Engineer: The target is a DUF211 domain-containing protein from unclassified Candidatus Bathyarchaeota, possibly a single domain of it.

Target sequence: MVKKGIRHIVLDVLKPHQPGLPEFAEYICELKEVNRADVSLIEMDERTDSLKVVIDGNSVNFENLKEHISKIGAVIHSVDQVIVEEYPSRQQ

Starting nanobody, numbered sequentially: QVQLQESGGGLVQAGGSLRLSCAASGSSISSKPAGWYRQAPGKQREFVAISVDEVALYAGSVKGRFTISRDNAKNTVYLQMNSLEPEDTAVYYCNVGNPFTGYWGQGTQVTVSA

Co-folded model of the target and the binder:
């Protein structure tokens, strides 16, 4: 059986200034389907950080990701890229 | 509405330990993010630690020295602070929820002498 899932997703994220980028990236990687989180600061205003967030993983669940980061006040402003791949369901 | 009361601050020598408590009243905090922030004179409030579900995150400067924990039966969040340094001197604030929409305590002073 062949399984399809999100392997790569690029997000524009707004979050409170704290916790900072290292802690935010660690927090994203607490999701089991996430293998790598690349978090870049794009812009900072009085109350928020605007981030580019690149996530690599296996069958990344977008709604689960959205709910996960919302717990620390982060919101997804836009989804800028999505790569979906087809792969064997018995692999890893 | 949640009311938060910090306690456990005080004066301690470098290398010492303190345990801060944040007692919540009004509603349960067991399902909410809870954390600690600190503010030294003339500086902005900075992140120390946060507990979200079963995950604990720490600022780099306190990682390995500080531990956040909860006692849901007492509706209380703790910060165990070990190997304290003079740079840890600050007013420590408890936060429940998130920094935008959450609740803050009044703070407890921690002073670490050389």
């Amino acid at each position: 059986m062949v399984k399809k899932g999100i392997r790569h997703i690029v997000l524009d994220v707004l979050k409170p200034h704290q916790p900072g980028l290292p802690e935010f990236a660690e927090y994203i990687c607490e999701l089991k389907e996430v293998n790598r989180a690349d978090v870049s600061l794009i812009e900072m205003d009085e109350r928020t950080d605007s981030l580019k967030v690149v996530i690599d993983g296996n069958s990344v669940n977008f709604e689960n990701l959205k709910e996960h980061i919302s717990k620390i006040g982060a919101v997804i402003h836009s989804v800028d890229q999505v790569i979906v791949e087809e792969y064997p369901s018995r692999q890893q | 509405q949640v009311q938060l009361q910090e306690s456990g601050g005080g004066l301690v020598q470098a290398g010492g330990s303190l345990r801060l408590s944040c007692a919540a009243s009004g509603s349960s905090i067991s399902s909410k993010p809870a954390g600690w922030y600190r503010q030294a004179p003339g500086k902005q409030r900075e992140f120390v630690a946060i507990s979200v579900d079963e995950v604990a995150l720490y600022a780099g400067s306190v990682k390995g020295r500080f531990t956040i924990s909860r006692d849901n039966a007492k509706n209380t969040v703790y910060l165990q602070m070990n190997s304290l340094e003079p740079e840890d001197t600050a007013v420590y604030y408890c936060n429940v929820g998130n920094p935008f929409t959450g609740y803050w305590g009044q703070g407890t002073q921690v002073t670490v002498s050389a």

Analyst: All structures and binding effects here are computed rather than measured, so they may be mistaken.

Engineer: What does the binder substitution p.Phe100Tyr do in CDR3?

Analyst: Computed binding is essentially unchanged, so the starting nanobody remains the working design. Phe100 packs against target Lys15, Pro16, Arg47 and Thr48. Tyrosine retains Pro16 and Arg47 and hydrogen-bonds to the target backbone at His17 and Arg47, while binder Asn98 loses target Gly73. Gains and losses may cancel.

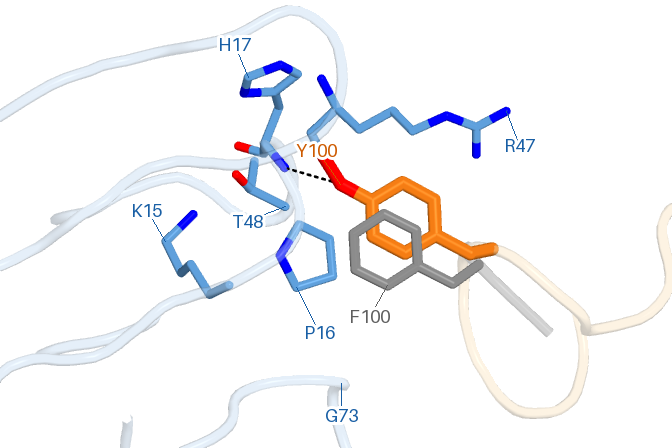
Binder p.Phe100Tyr is shown with the old side chain gray, the new one orange, and target residues including Pro16, His17 and Arg47 blue. These views use one predicted model apiece and draw its polar contacts as dashes; only those that persist from model to model count as bonds in the text.

Engineer: What about p.Leu57Ser in CDR2?

Analyst: Computed binding goes down sharply. Leu57 rests against target Tyr27, and small, polar serine probably cannot replace that hydrophobic contact. The variant has no reliable modelled placement.

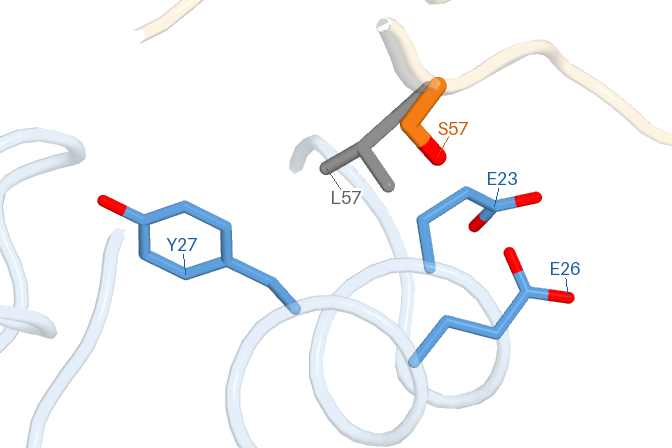
Binder p.Leu57Ser is overlaid on the earlier pose beside target Glu23, Glu26 and Tyr27.

Engineer: And p.Val52Phe with p.Val55Lys, both in CDR2?

Analyst: The pair is predicted to impair binding. Val52 touches target Tyr27 and Lys71, and Val55 touches target Glu30. Phenylalanine might crowd this helical surface, but the new contacts are uncertain and neither substitution is isolated.

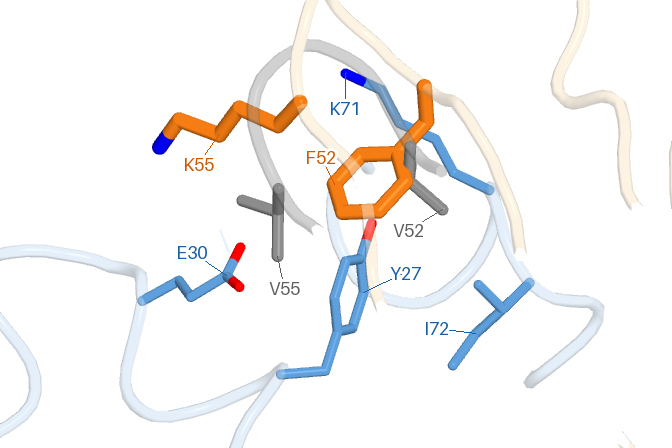
Binder p.Val52Phe and p.Val55Lys appear with target Tyr27, Glu30, Lys71 and Ile72.

Engineer: How does p.Val55Asn fare alone?

Analyst: It is predicted to impair binding severely. Valine's compact, nonpolar branch may fit against target Glu30 better than a polar amide, though no dependable pose emerges to confirm that.

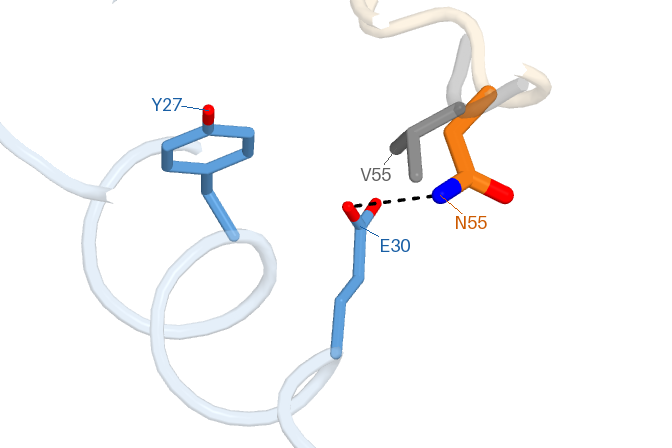
Binder p.Val55Asn appears with target Tyr27 and Glu30.

Engineer: What happens with p.Lys32Asp in CDR1 plus p.Val52Ile?

Analyst: Computed binding goes up, and both enter the working design. Ile52 preserves valine's contacts with target Tyr27 and Lys71 and, being a carbon larger, also reaches Ile72. Binder position 32 has no persistent target contact before or after. Added hydrophobic packing is a plausible cause, but this trial cannot separate it from the charge reversal.

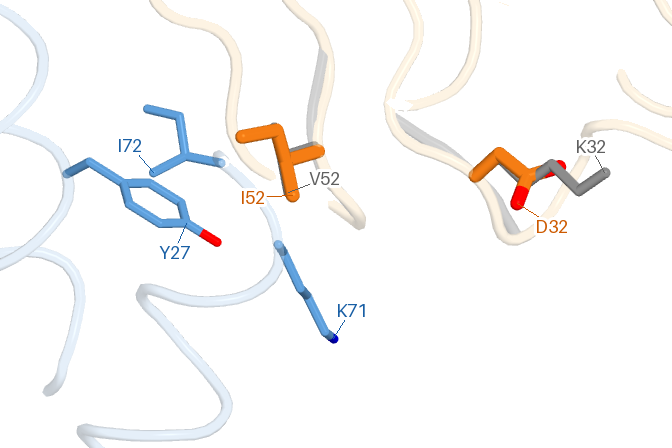
Binder p.Val52Ile and p.Lys32Asp are shown with target Tyr27, Lys71 and Ile72.

Engineer: What does p.Pro99Ser do in CDR3?

Analyst: It is predicted to improve binding and is carried forward. In the working design, proline only grazes target Gln18, whereas serine hydrogen-bonds to that residue's backbone. Serine can donate hydrogen bonds and proline cannot, which probably helps beside this target loop.

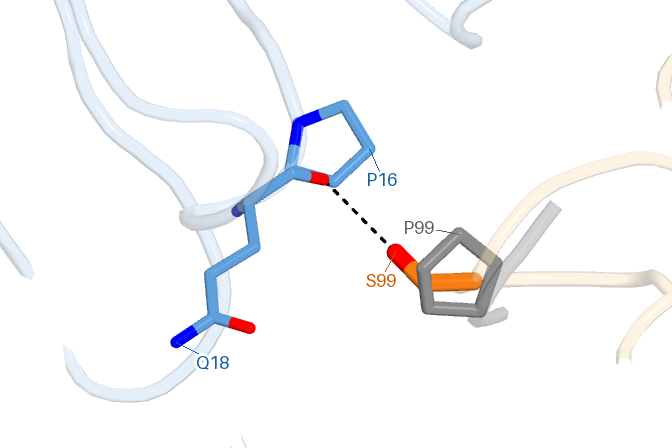
Binder p.Pro99Ser appears with target Pro16 and Gln18.

Engineer: And p.Gly97Glu, also in CDR3?

Analyst: Computed binding goes down steeply. Gly97 just brushes target Lys71. Glutamate could in principle pair with that lysine, but the variant cannot be placed reliably. The loop may need glycine's small size or backbone freedom.

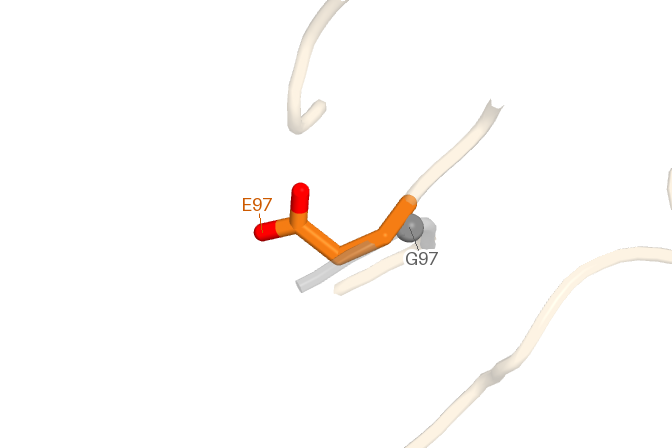
Binder p.Gly97Glu is overlaid on the earlier pose, with no target residue near enough to draw.

Engineer: What comes of combining p.Ile52Lys and p.Phe100Tyr?

Analyst: Together they are predicted to impair binding greatly. Ile52 lies against target Tyr27, Lys71 and Ile72, and Phe100 against the patch around target Pro16; their replacements' contacts are unresolved. Tyrosine was neutral in the starting design, so suspicion falls on lysine, which would bring positive charge near target Lys71.

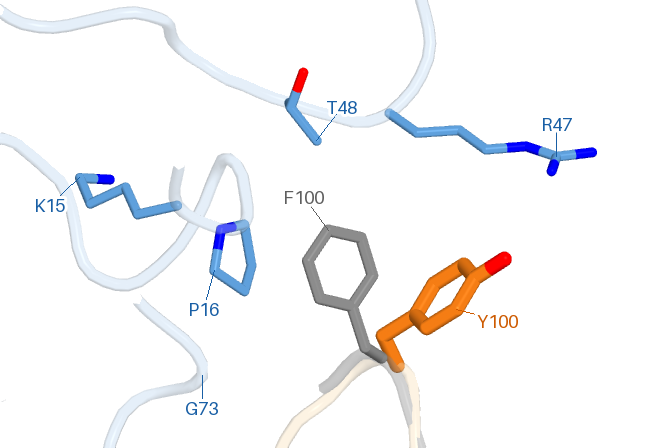
Binder p.Phe100Tyr is overlaid on the earlier pose near target Lys15, Pro16, Arg47 and Thr48.

Engineer: How about p.Ile52Leu?

Analyst: Computed binding goes down by a wide margin. Leucine still meets target Tyr27 and Ile72 but loses Lys71. Since it is isoleucine's isomer, shape seems to matter: branching next to the backbone, as in valine and isoleucine, may suit this site.

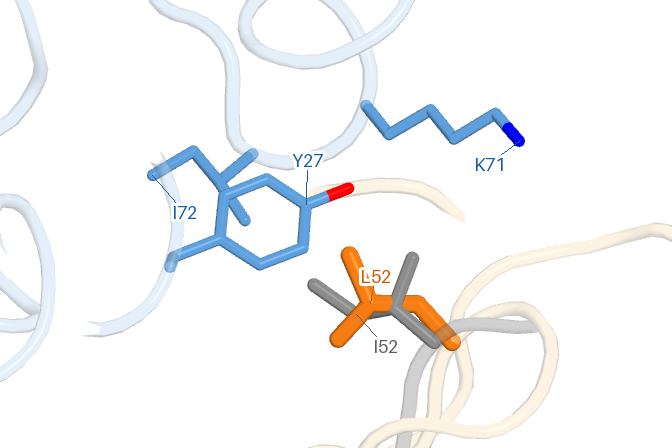
Binder p.Ile52Leu appears with target Tyr27, Lys71 and Ile72.

Engineer: What is the effect of p.Leu57Tyr?

Analyst: This substitution is predicted to impair binding heavily. Leu57 sits against target Glu26 and Tyr27 in the working design. A larger, rigid ring may not fit along that helix, although its position is uncertain.

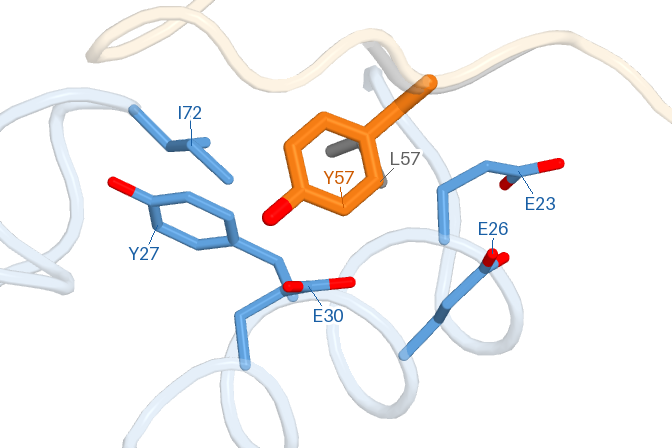
Binder p.Leu57Tyr is overlaid on the earlier pose near target Glu23, Glu26, Tyr27 and Glu30.

Engineer: And p.Leu57Asn?

Analyst: Computed binding goes far down, with no trustworthy pose. Asparagine is roughly leucine's size but polar, so it probably packs poorly against target Glu26 and Tyr27. Taken with serine and tyrosine, this suggests that both size and hydrophobicity count.

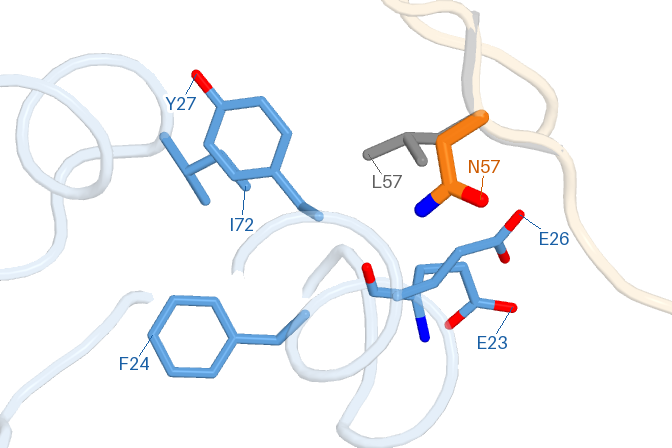
Binder p.Leu57Asn is overlaid on the earlier pose near target Glu23, Phe24, Glu26 and Tyr27.

Engineer: What about p.Ile52Lys together with p.Leu57Phe?

Analyst: The combination is predicted to impair binding drastically. Ile52 and Leu57 both contact target Tyr27, so a charge and a bulky ring may disrupt the packing around it. The new arrangement is unclear, and either substitution could be responsible.

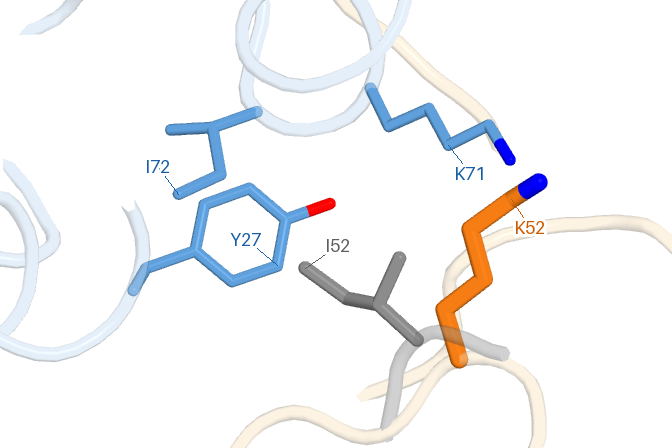
Binder p.Ile52Lys is overlaid on the earlier pose beside target Tyr27, Lys71 and Ile72.

Engineer: Back in CDR3, how does p.Phe100Asn fare?

Analyst: Computed binding goes up, and Asn100 joins the working design. It gives up phenylalanine's packing against target Lys15, Arg47 and Thr48 but keeps Pro16, and it hydrogen-bonds with Arg47, involving backbone atoms of both partners. A short amide may position such bonds well. Tyrosine also bonded here without a net gain, so geometry probably matters.

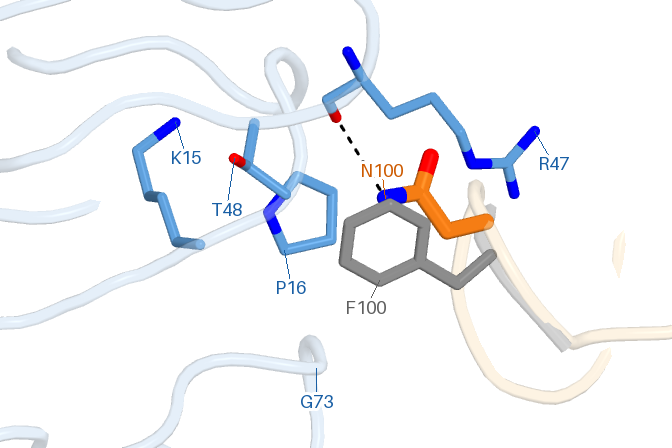
Binder p.Phe100Asn appears with target Lys15, Pro16, Arg47 and Thr48.

Engineer: What does p.Ile50Val do in CDR2?

Analyst: Computed binding stays about level, and the working design keeps Ile50. Neither side chain makes lasting contact with the target, which may explain why trimming a carbon matters little.

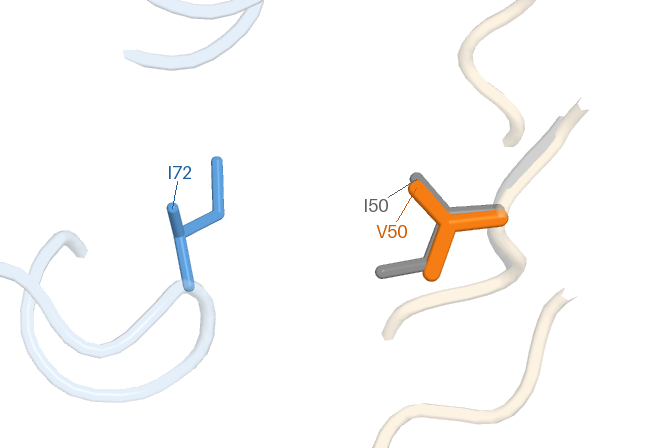
Binder p.Ile50Val appears with target Ile72.

Engineer: And p.Asn100Gly?

Analyst: It is predicted to impair binding strongly. Glycine loses asparagine's contacts with target Pro16 and Arg47, and binder Ser99 loses its hydrogen bond to target Gln18. Removing the side chain may loosen this stretch of CDR3.

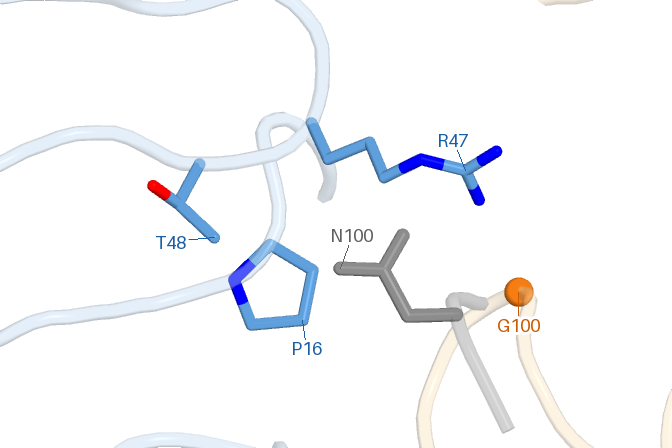
Binder p.Asn100Gly appears with target Pro16, Arg47 and Thr48.

Engineer: What happens with p.Gly97Arg?

Analyst: Computed binding goes down a long way. Like glycine, arginine only skims target Lys71, but its binder neighbours suffer: Asn98 loses target Gly73, Ser99 its bond to target Gln18, and Asn100 its packing against target Pro16. Since glutamate also fares poorly, a disturbed loop shape seems likelier than the sign of the charge.

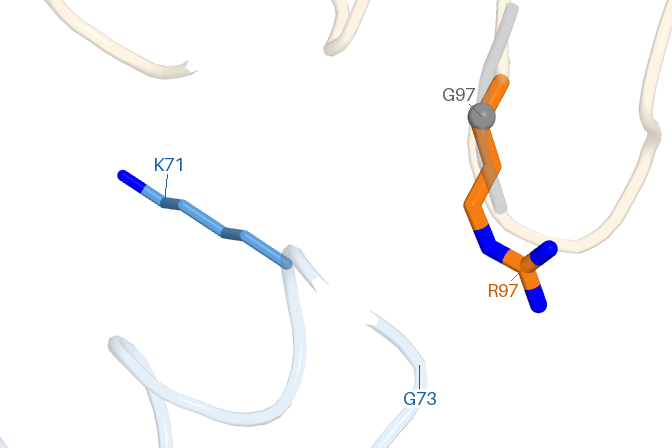
Binder p.Gly97Arg appears with target Lys71 and Gly73.

Engineer: Which design comes out best overall?

Analyst: The one carrying p.Lys32Asp, p.Val52Ile, p.Pro99Ser and p.Phe100Asn. Its computed binding is far above the starting nanobody's, and its interface is modelled with confidence.

Final sequence: QVQLQESGGGLVQAGGSLRLSCAASGSSISSDPAGWYRQAPGKQREFVAISIDEVALYAGSVKGRFTISRDNAKNTVYLQMNSLEPEDTAVYYCNVGNSNTGYWGQGTQVTVSA

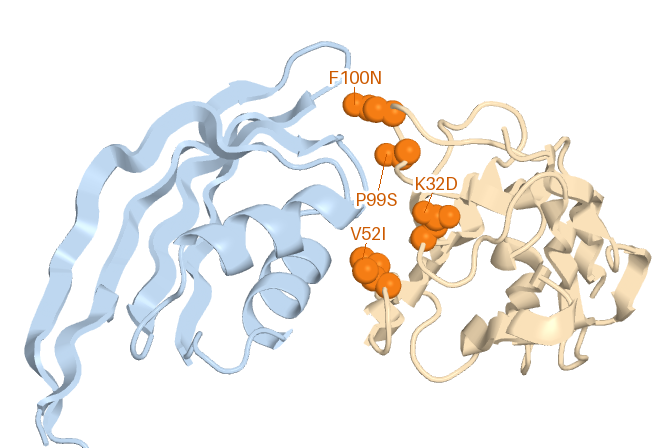
The final complex shows the target in pale blue and the binder in pale orange, with side chains that differ from the start as orange spheres.

Engineer: So what does this target want from a binder?

Analyst: Along its helices, the predictions favor closely fitted aliphatic side chains. Binder Ile52, Val55 and Leu57 gather around target Tyr27, with Ile52 also reaching target Lys71 and Ile72, and Val55 reaching target Glu30. Salt bridges join binder Asp53 to target Lys71 and binder Lys63 to target Glu26. Binder Pro33 also meets target Lys71, while framework Arg45 and Phe47 hydrogen-bond through their backbones to target Gln18, and Phe47 covers target Pro19 and Glu23. No trial tests these supporting positions.

Against the target's loops, the predictions favor small polar residues that bond to backbone: binder Ser99 at target Gln18 and binder Asn100 at target Arg47, with binder Asn98 resting on target Gly73. They argue against long, charged replacements for binder Gly97, glycine at 100, leucine and probably lysine at 52, asparagine at 55, and polar side chains, small or aromatic, at 57.